# A minibinder against an archaeal zinc ribbon domain-containing protein

Target sequence: MAKIKLLDSWTTALSINDIEIRLNEFIKEYRIKVLKQQDGQIIGKQGSQFKTRSGSGIWTDPALYPKKINIILSAKEDYFDIDVKLEDSLGFYLKTIGMNKKYSQYFEMMMTNLKDLLPPLEIISLSLNEKHEMGKYCAYCGKLIEKSDQKYCIDCGKKLS

Starting binder: NMTEKEKEERFMRTLEAAKKASPEDFPYLHNSLLEMVKELPKSKQRHFLAKAQKAYDKFKEAQ

The predicted pose of the binder on its target:
Amino acid sequence: MAKIKLLDSWTTALSINDIEIRLNEFIKEYRIKVLKQQDGQIIGKQGSQFKTRSGSGIWTDPALYPKKINIILSAKEDYFDIDVKLEDSLGFYLKTIGMNKKYSQYFEMMMTNLKDLLPPLEIISLSLNEKHEMGKYCAYCGKLIEKSDQKYCIDCGKKLS
Amino acid sequence: NMTEKEKEERFMRTLEAAKKASPEDFPYLHNSLLEMVKELPKSKQRHFLAKAQKAYDKFKEAQ
């Protein structure tokens, strides 16, 4: 029987303290029972075999479907790498097409919510006001602008404004 | 031509300027940090991008 699973990996700039707080919120929100939490790994389970196996696969709330969650945090100097695996834990029970779809949709929702809590690095340029003149620092090298009428950075040579 | 060390120093100087910048100046410094990251070795880019991200997050929080 093929397991229904969703894997994803990303990088976050959050501190370990922020990550721990937000992961605890995720665990509480989804009522995850933590089976292992050590060495940057969290393994948990959620859902119930009884309610899913009662022949109500299409009719059962996918929040109740049995699931295994595996989260690995790998610390780096300035960031964390996050690896997440969500998978069904129905064992050898036959999955219907309806259950496959509901598992997958619920896993996508869980993964999206987790990324909202542990945001990936984003490379986003900001809109610039072309009429704005820099007040204090050169935008090209960070050097202090010593004169208010200075047209070029004395360190990097770029035109200011 | 700048050495790798000089590029990192320029990034760090610009990052400190961005942390102290007015809301009007910050977008220019932020965009420059993102361009500077591209000039760094790929193995170091995530480290410096993470530093820029932290400054951006604090800027957004203050808005």

All structures and effects described here are computed predictions rather than measurements.

## H47N and D57Y

H47N with D57Y, compared with the starting binder, is predicted to enhance affinity. On helix 3, N47 rests against target D78, giving up the histidine's hydrogen bond to it and contacts with target E77 and Y79. D57 has no stable partner, whereas Y57 lies against target A13 and L14. Covering this nonpolar patch plausibly outweighs the losses, although the changes are not tested separately. The mutant becomes the incumbent, the design on which further changes are made.

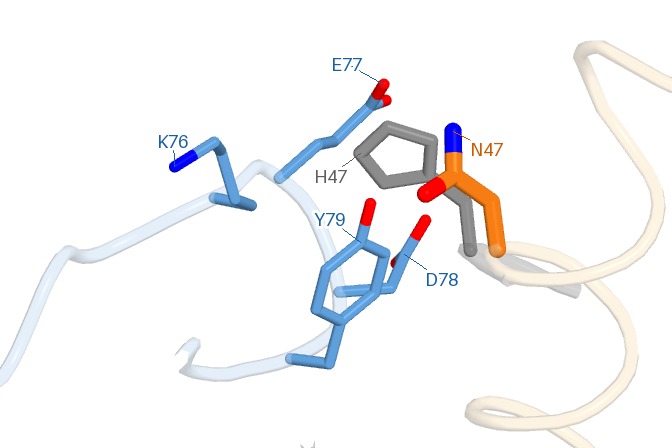
H47N near target E77, D78 and Y79, with the old side chain gray, the new one orange and target residues blue. These views use one predicted model apiece and draw its polar contacts as dashes; the description keeps to bonds found in a majority of the models.

## D25E and Y28E

With D25E and Y28E on helix 2, predicted affinity decreases relative to the incumbent. Y28 nestles against target L128, H132 and M134 and hydrogen-bonds to that loop's backbone, while E28 only grazes the surface. E25 loses the aspartate's hold on target H132 and M134. Glutamate seems a poor replacement for either the broad ring or the shorter acid, and the incumbent stays.

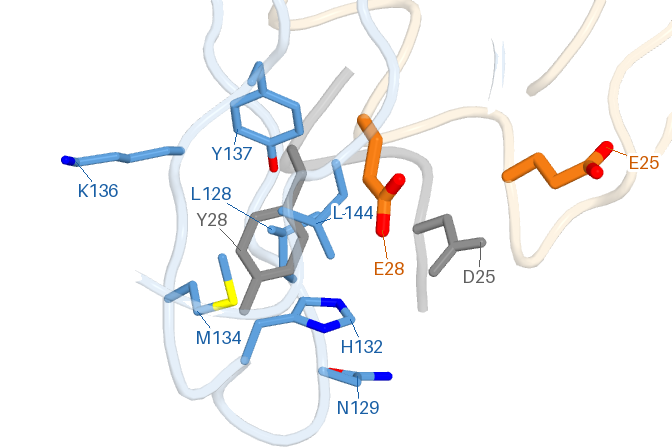
Y28E and D25E with target L128, N129, H132, M134 and Y137.

## E24N and L49F

The E24N/L49F mutant brings no predicted gain or loss. In the binder's loop, N24 still touches target H132 and adds a hydrogen bond through its own backbone. F49 keeps the leucine's contacts with target L121 and I123 and also reaches E122. Both sites appear tolerant of these changes, but neither is carried forward.

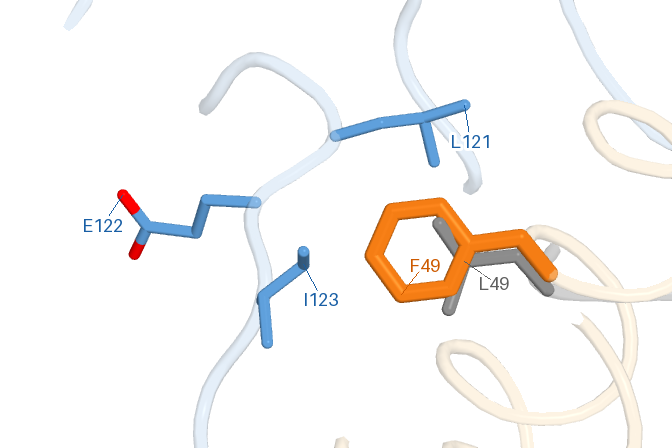
L49F beside target L121, E122 and I123.

## P27A and Y56E

Adding P27A and Y56E is expected to make binding far weaker. P27 on helix 2 and Y56 on helix 3 both meet target L126, and the tyrosine also covers target I124. Neither replacement holds a lasting contact, and binder Y28 loses its hydrogen bonds to the target backbone. A small side chain and a charged one probably leave this hydrophobic stretch uncovered. The pair is dropped.

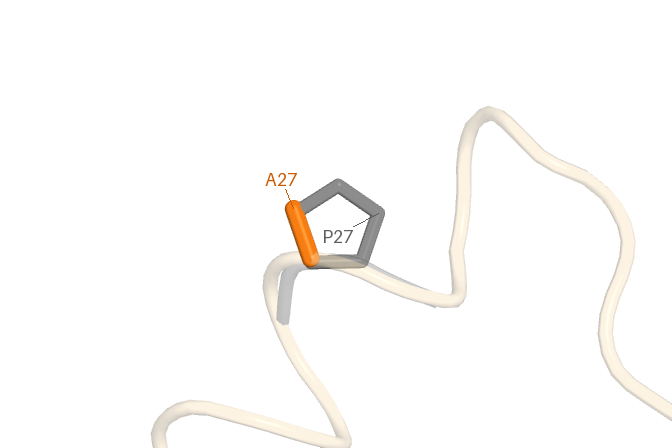
P27A, with the old binder superimposed on the new pose and no target residue near enough to draw.

## R46M and K54A

R46M with K54A is predicted to reduce affinity relative to the incumbent. M46 preserves the arginine's contacts with target Y79 and L121 but loses T11. A54 scarcely reaches target A13 and cannot form the lysine's hydrogen bond to the backbone of target D78. Removing two positive charges from helix 3, beside an acidic region of the target, may add to the cost. Neither change is kept.

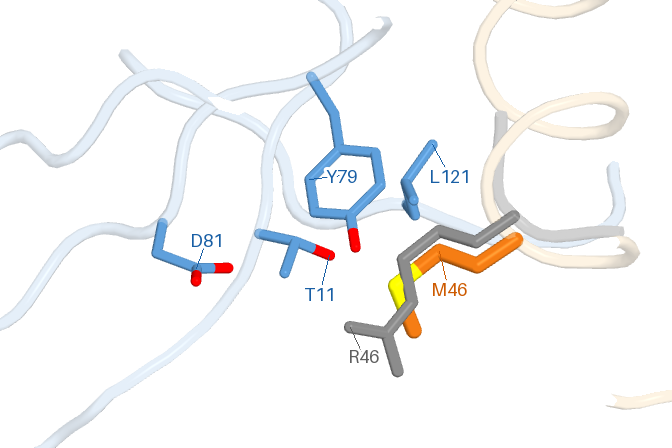
R46M among target T11, Y79, D81 and L121.

## L34N and N47R

With L34N and N47R on the binder, modelled affinity roughly matches the incumbent's. Where L34 only brushes the target, N34 meets target I123 and hydrogen-bonds to the backbone of I124. R47 extends the asparagine's contact with target D78 into salt bridges with E77 and D78. These added contacts do not explain the unchanged result, and the incumbent stands.

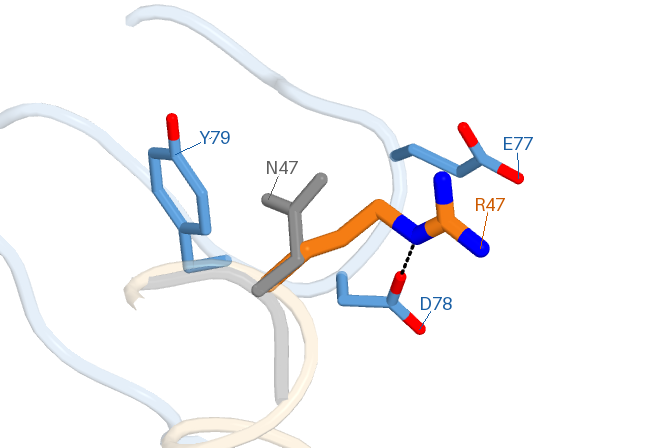
N47R beside target E77, D78 and Y79.

## R46E and A50P

The R46E/A50P mutant is one to drop, with much worse predicted binding. E46 keeps target Y79 but loses T11 and L121, and it brings a negative charge near target D81. P50 touches the same residues as the alanine, yet proline lacks the backbone amide hydrogen that a helix relies on. Repulsion, strain in helix 3 or both could be responsible.

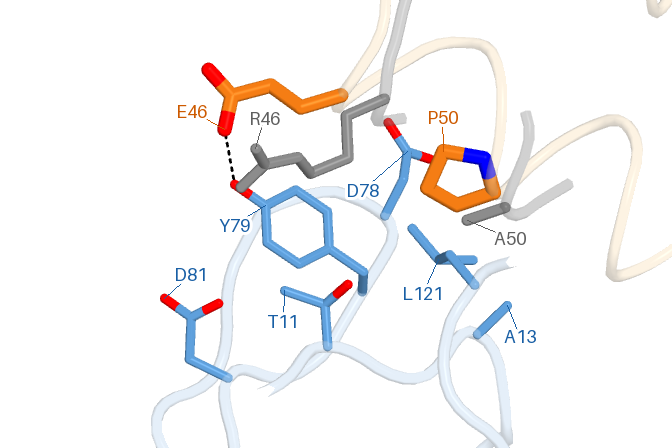
A50P and R46E with target T11, D78, Y79, D81 and L121.

## Y28F and Y57V

Introducing Y28F and Y57V is expected to weaken binding greatly. F28 still lies against target L128 and M134 but, lacking the hydroxyl, forms no hydrogen bonds to the backbone of target N129 and H132. V57 falls short of target A13 and L14. Either loss could dominate, and both tyrosines stay.

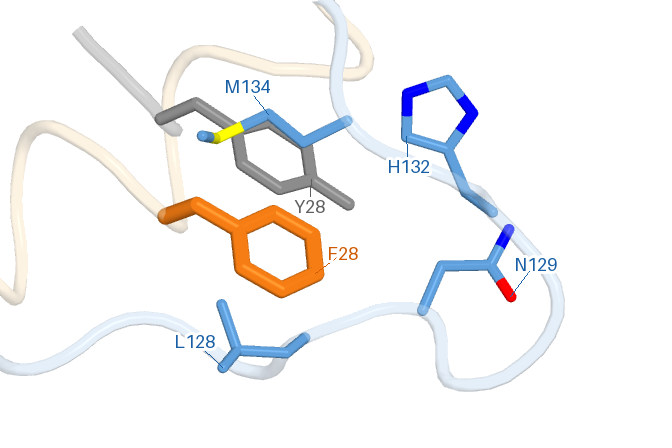
Y28F among target L128, N129, H132 and M134.

## R46V and K51E

R46V with K51E, compared with the incumbent, is predicted to reduce affinity sharply. The short valine retains target Y79 but misses T11 and L121. At binder position 51, a salt bridge with target D78 gives way to two neighbouring negative charges. The mutant is discarded, and it again suggests that this face of helix 3 benefits from positive charge.

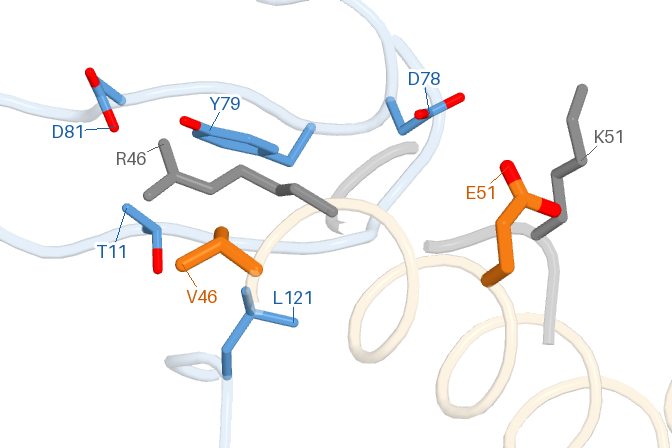
R46V and K51E with target T11, D78, Y79, D81 and L121.

## Y28N and H30F

With Y28N and H30F on the binder, computed affinity falls far below the incumbent's. N28 merely skims target M134, and neighbouring binder D25 loses its grip on target H132 and M134. F30 stays against target L126 but gives up the histidine's hydrogen bond to the backbone of I124. Most losses cluster around binder position 28, which suggests a cause without isolating it. The incumbent remains.

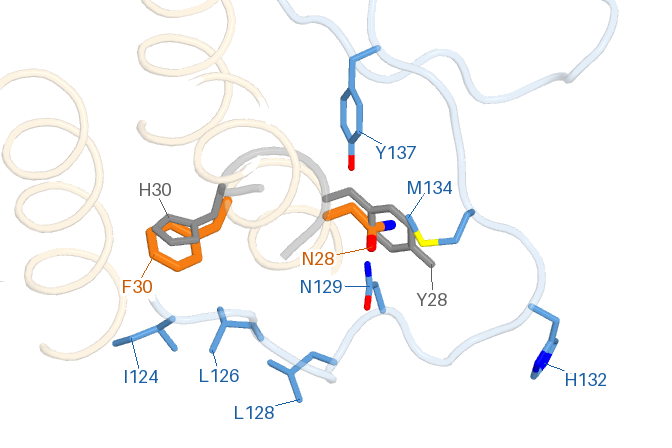
Y28N and H30F with target I124, L126, L128, H132 and M134.

## H30F and L34N

The H30F/L34N mutant is a keeper, predicted to bind better. F30 lays its ring against target I124 and L126. One helical turn away, N34 replaces a loosely engaged leucine, touches target I123 and hydrogen-bonds to the backbone of I124, as binder H30 previously did. Each change has appeared with another partner without a gain, so they may be complementary, one supplying nonpolar cover and the other satisfying the backbone. Both enter the incumbent.

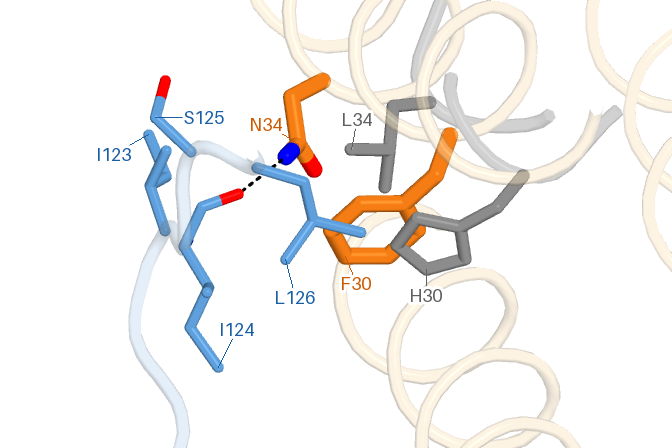
H30F and L34N along target I123, I124, S125 and L126.

## E24Q and P27M

Adding E24Q and P27M is expected to make binding weaker. Q24 still touches target H132, and M27 still touches target L126, so the direct contacts explain little. Binder Y28, however, loses its hydrogen bond to the backbone of target H132. Proline may help shape the start of helix 2 and position that tyrosine. Both changes are set aside.

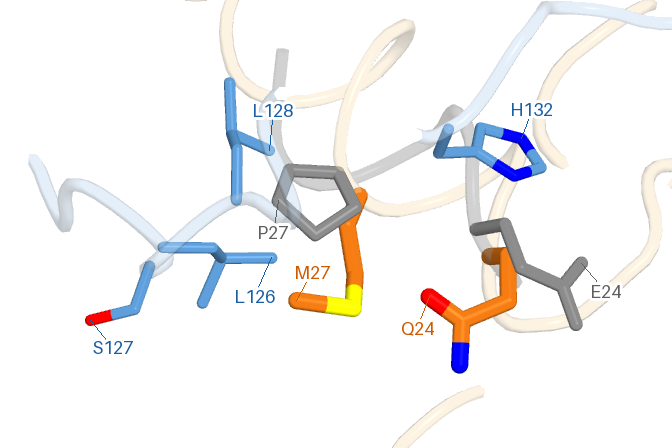
P27M and E24Q near target L126, S127, L128 and H132.

## D25E and F26M

D25E with F26M is predicted to reduce affinity greatly relative to the incumbent. D25 hydrogen-bonds to target H132, Y137 and the backbone of G135, whereas E25 only grazes Y137. M26 largely loses the phenylalanine's contact with target L126. Since charge is conserved, side-chain length and shape are the likelier causes. The mutant is not retained.

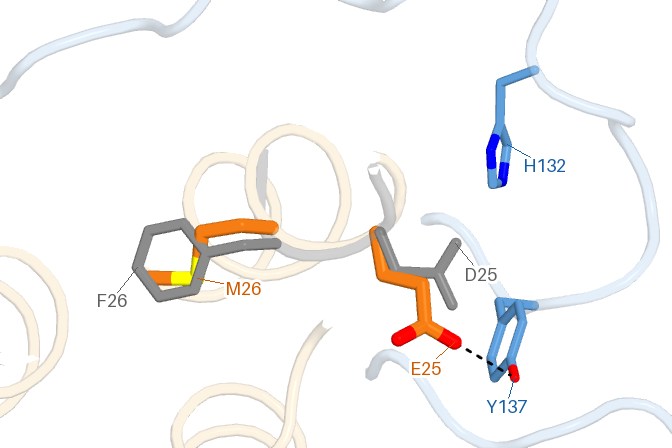
D25E and F26M near target H132 and Y137, with the old binder superimposed on the new pose.

## D25L and Y56I

With D25L and Y56I on the binder, predicted affinity drops steeply. L25 touches target Y137, but its side chain can make none of the aspartate's hydrogen bonds. I56 still meets target I124 and L126, as the tyrosine does. The lost polar network is the more visible explanation, though removing the ring may also matter. The incumbent is unchanged.

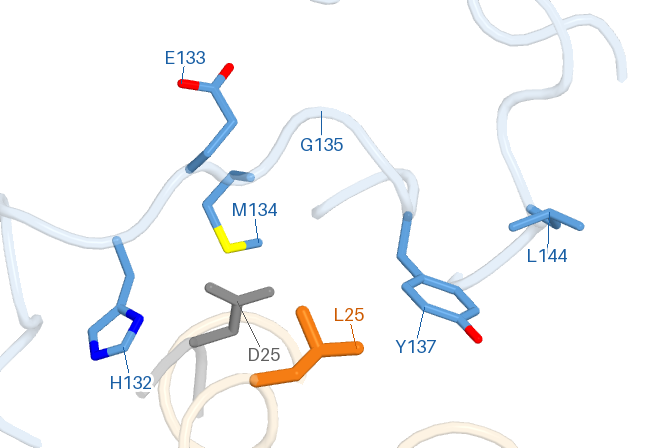
D25L among target H132, M134, G135 and Y137.

## Y28F and K51M

The Y28F/K51M mutant is rejected, with far worse modelled binding. F28 again forfeits the hydrogen bonds to the backbone of target N129 and H132, although it now reaches Y137. Neutral M51 loses the salt bridge with target D78. Both mutants containing Y28F fare badly, which points to a role for the hydroxyl, but each also removes another interaction.

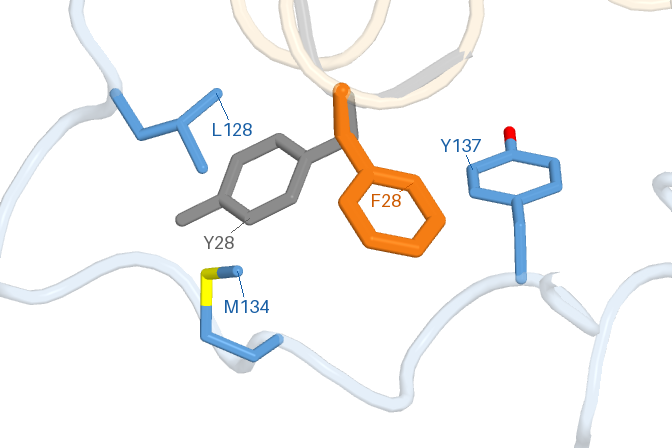
Y28F near target L128, M134 and Y137, with the old binder superimposed on the new pose.

## R46K and Q53L

Adding R46K and Q53L is expected to make binding tighter. K46 keeps the arginine's contacts with target T11, Y79 and L121, while gaining a hydrogen bond to T11 and a salt bridge with D81. L53 remains against target A13 and L121 and trades a hydrogen bond to the backbone of E122 for contact with I124. Better charge placement and fuller hydrophobic packing may both contribute. Both changes are carried forward.

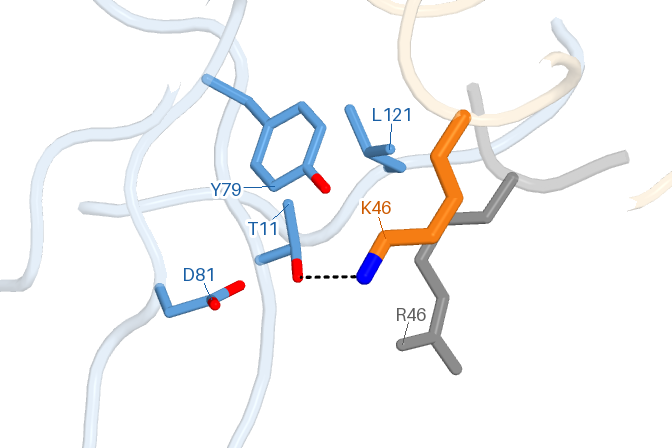
R46K among target T11, Y79, D81 and L121.

## H30F, L34N, R46K, H47N, Q53L and D57Y together

The best design combines these changes and is predicted to bind far better than the starting binder, with a confidently modelled interface.

Final sequence: NMTEKEKEERFMRTLEAAKKASPEDFPYLFNSLNEMVKELPKSKQKNFLAKALKAYYKFKEAQ

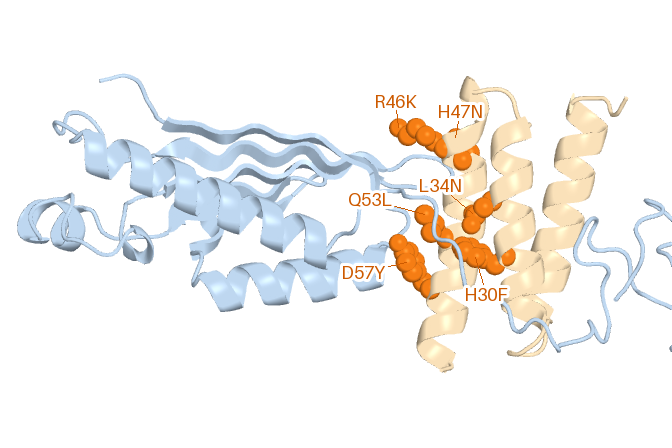
The final complex, with the target pale blue, the binder pale orange and side chains that differ from the start as orange spheres.

## What the target wants from a binder

Because the changes come in pairs, preferences at single positions are inferences. Against the target loop from L128 to Y137, the predictions favor binder D25 and Y28, a short hydrogen-bonding acid and a ring that carries a hydroxyl. Every mutant replacing either fares worse, even when the replacement is conservative.

Along target L121 to L126, they favor nonpolar cover from binder F26, P27, F30, L53 and Y56, with N34 bonding to the target backbone. Binder Y57 provides a large ring to reach target A13 and L14.

Near target D81 and D78, they favor lysines at binder positions 46 and 51, while positions 24, 47 and 49 appear more permissive. The predictions argue against acids at binder positions 46 and 51, proline within helix 3, and small or charged replacements for the aromatic residues at the interface.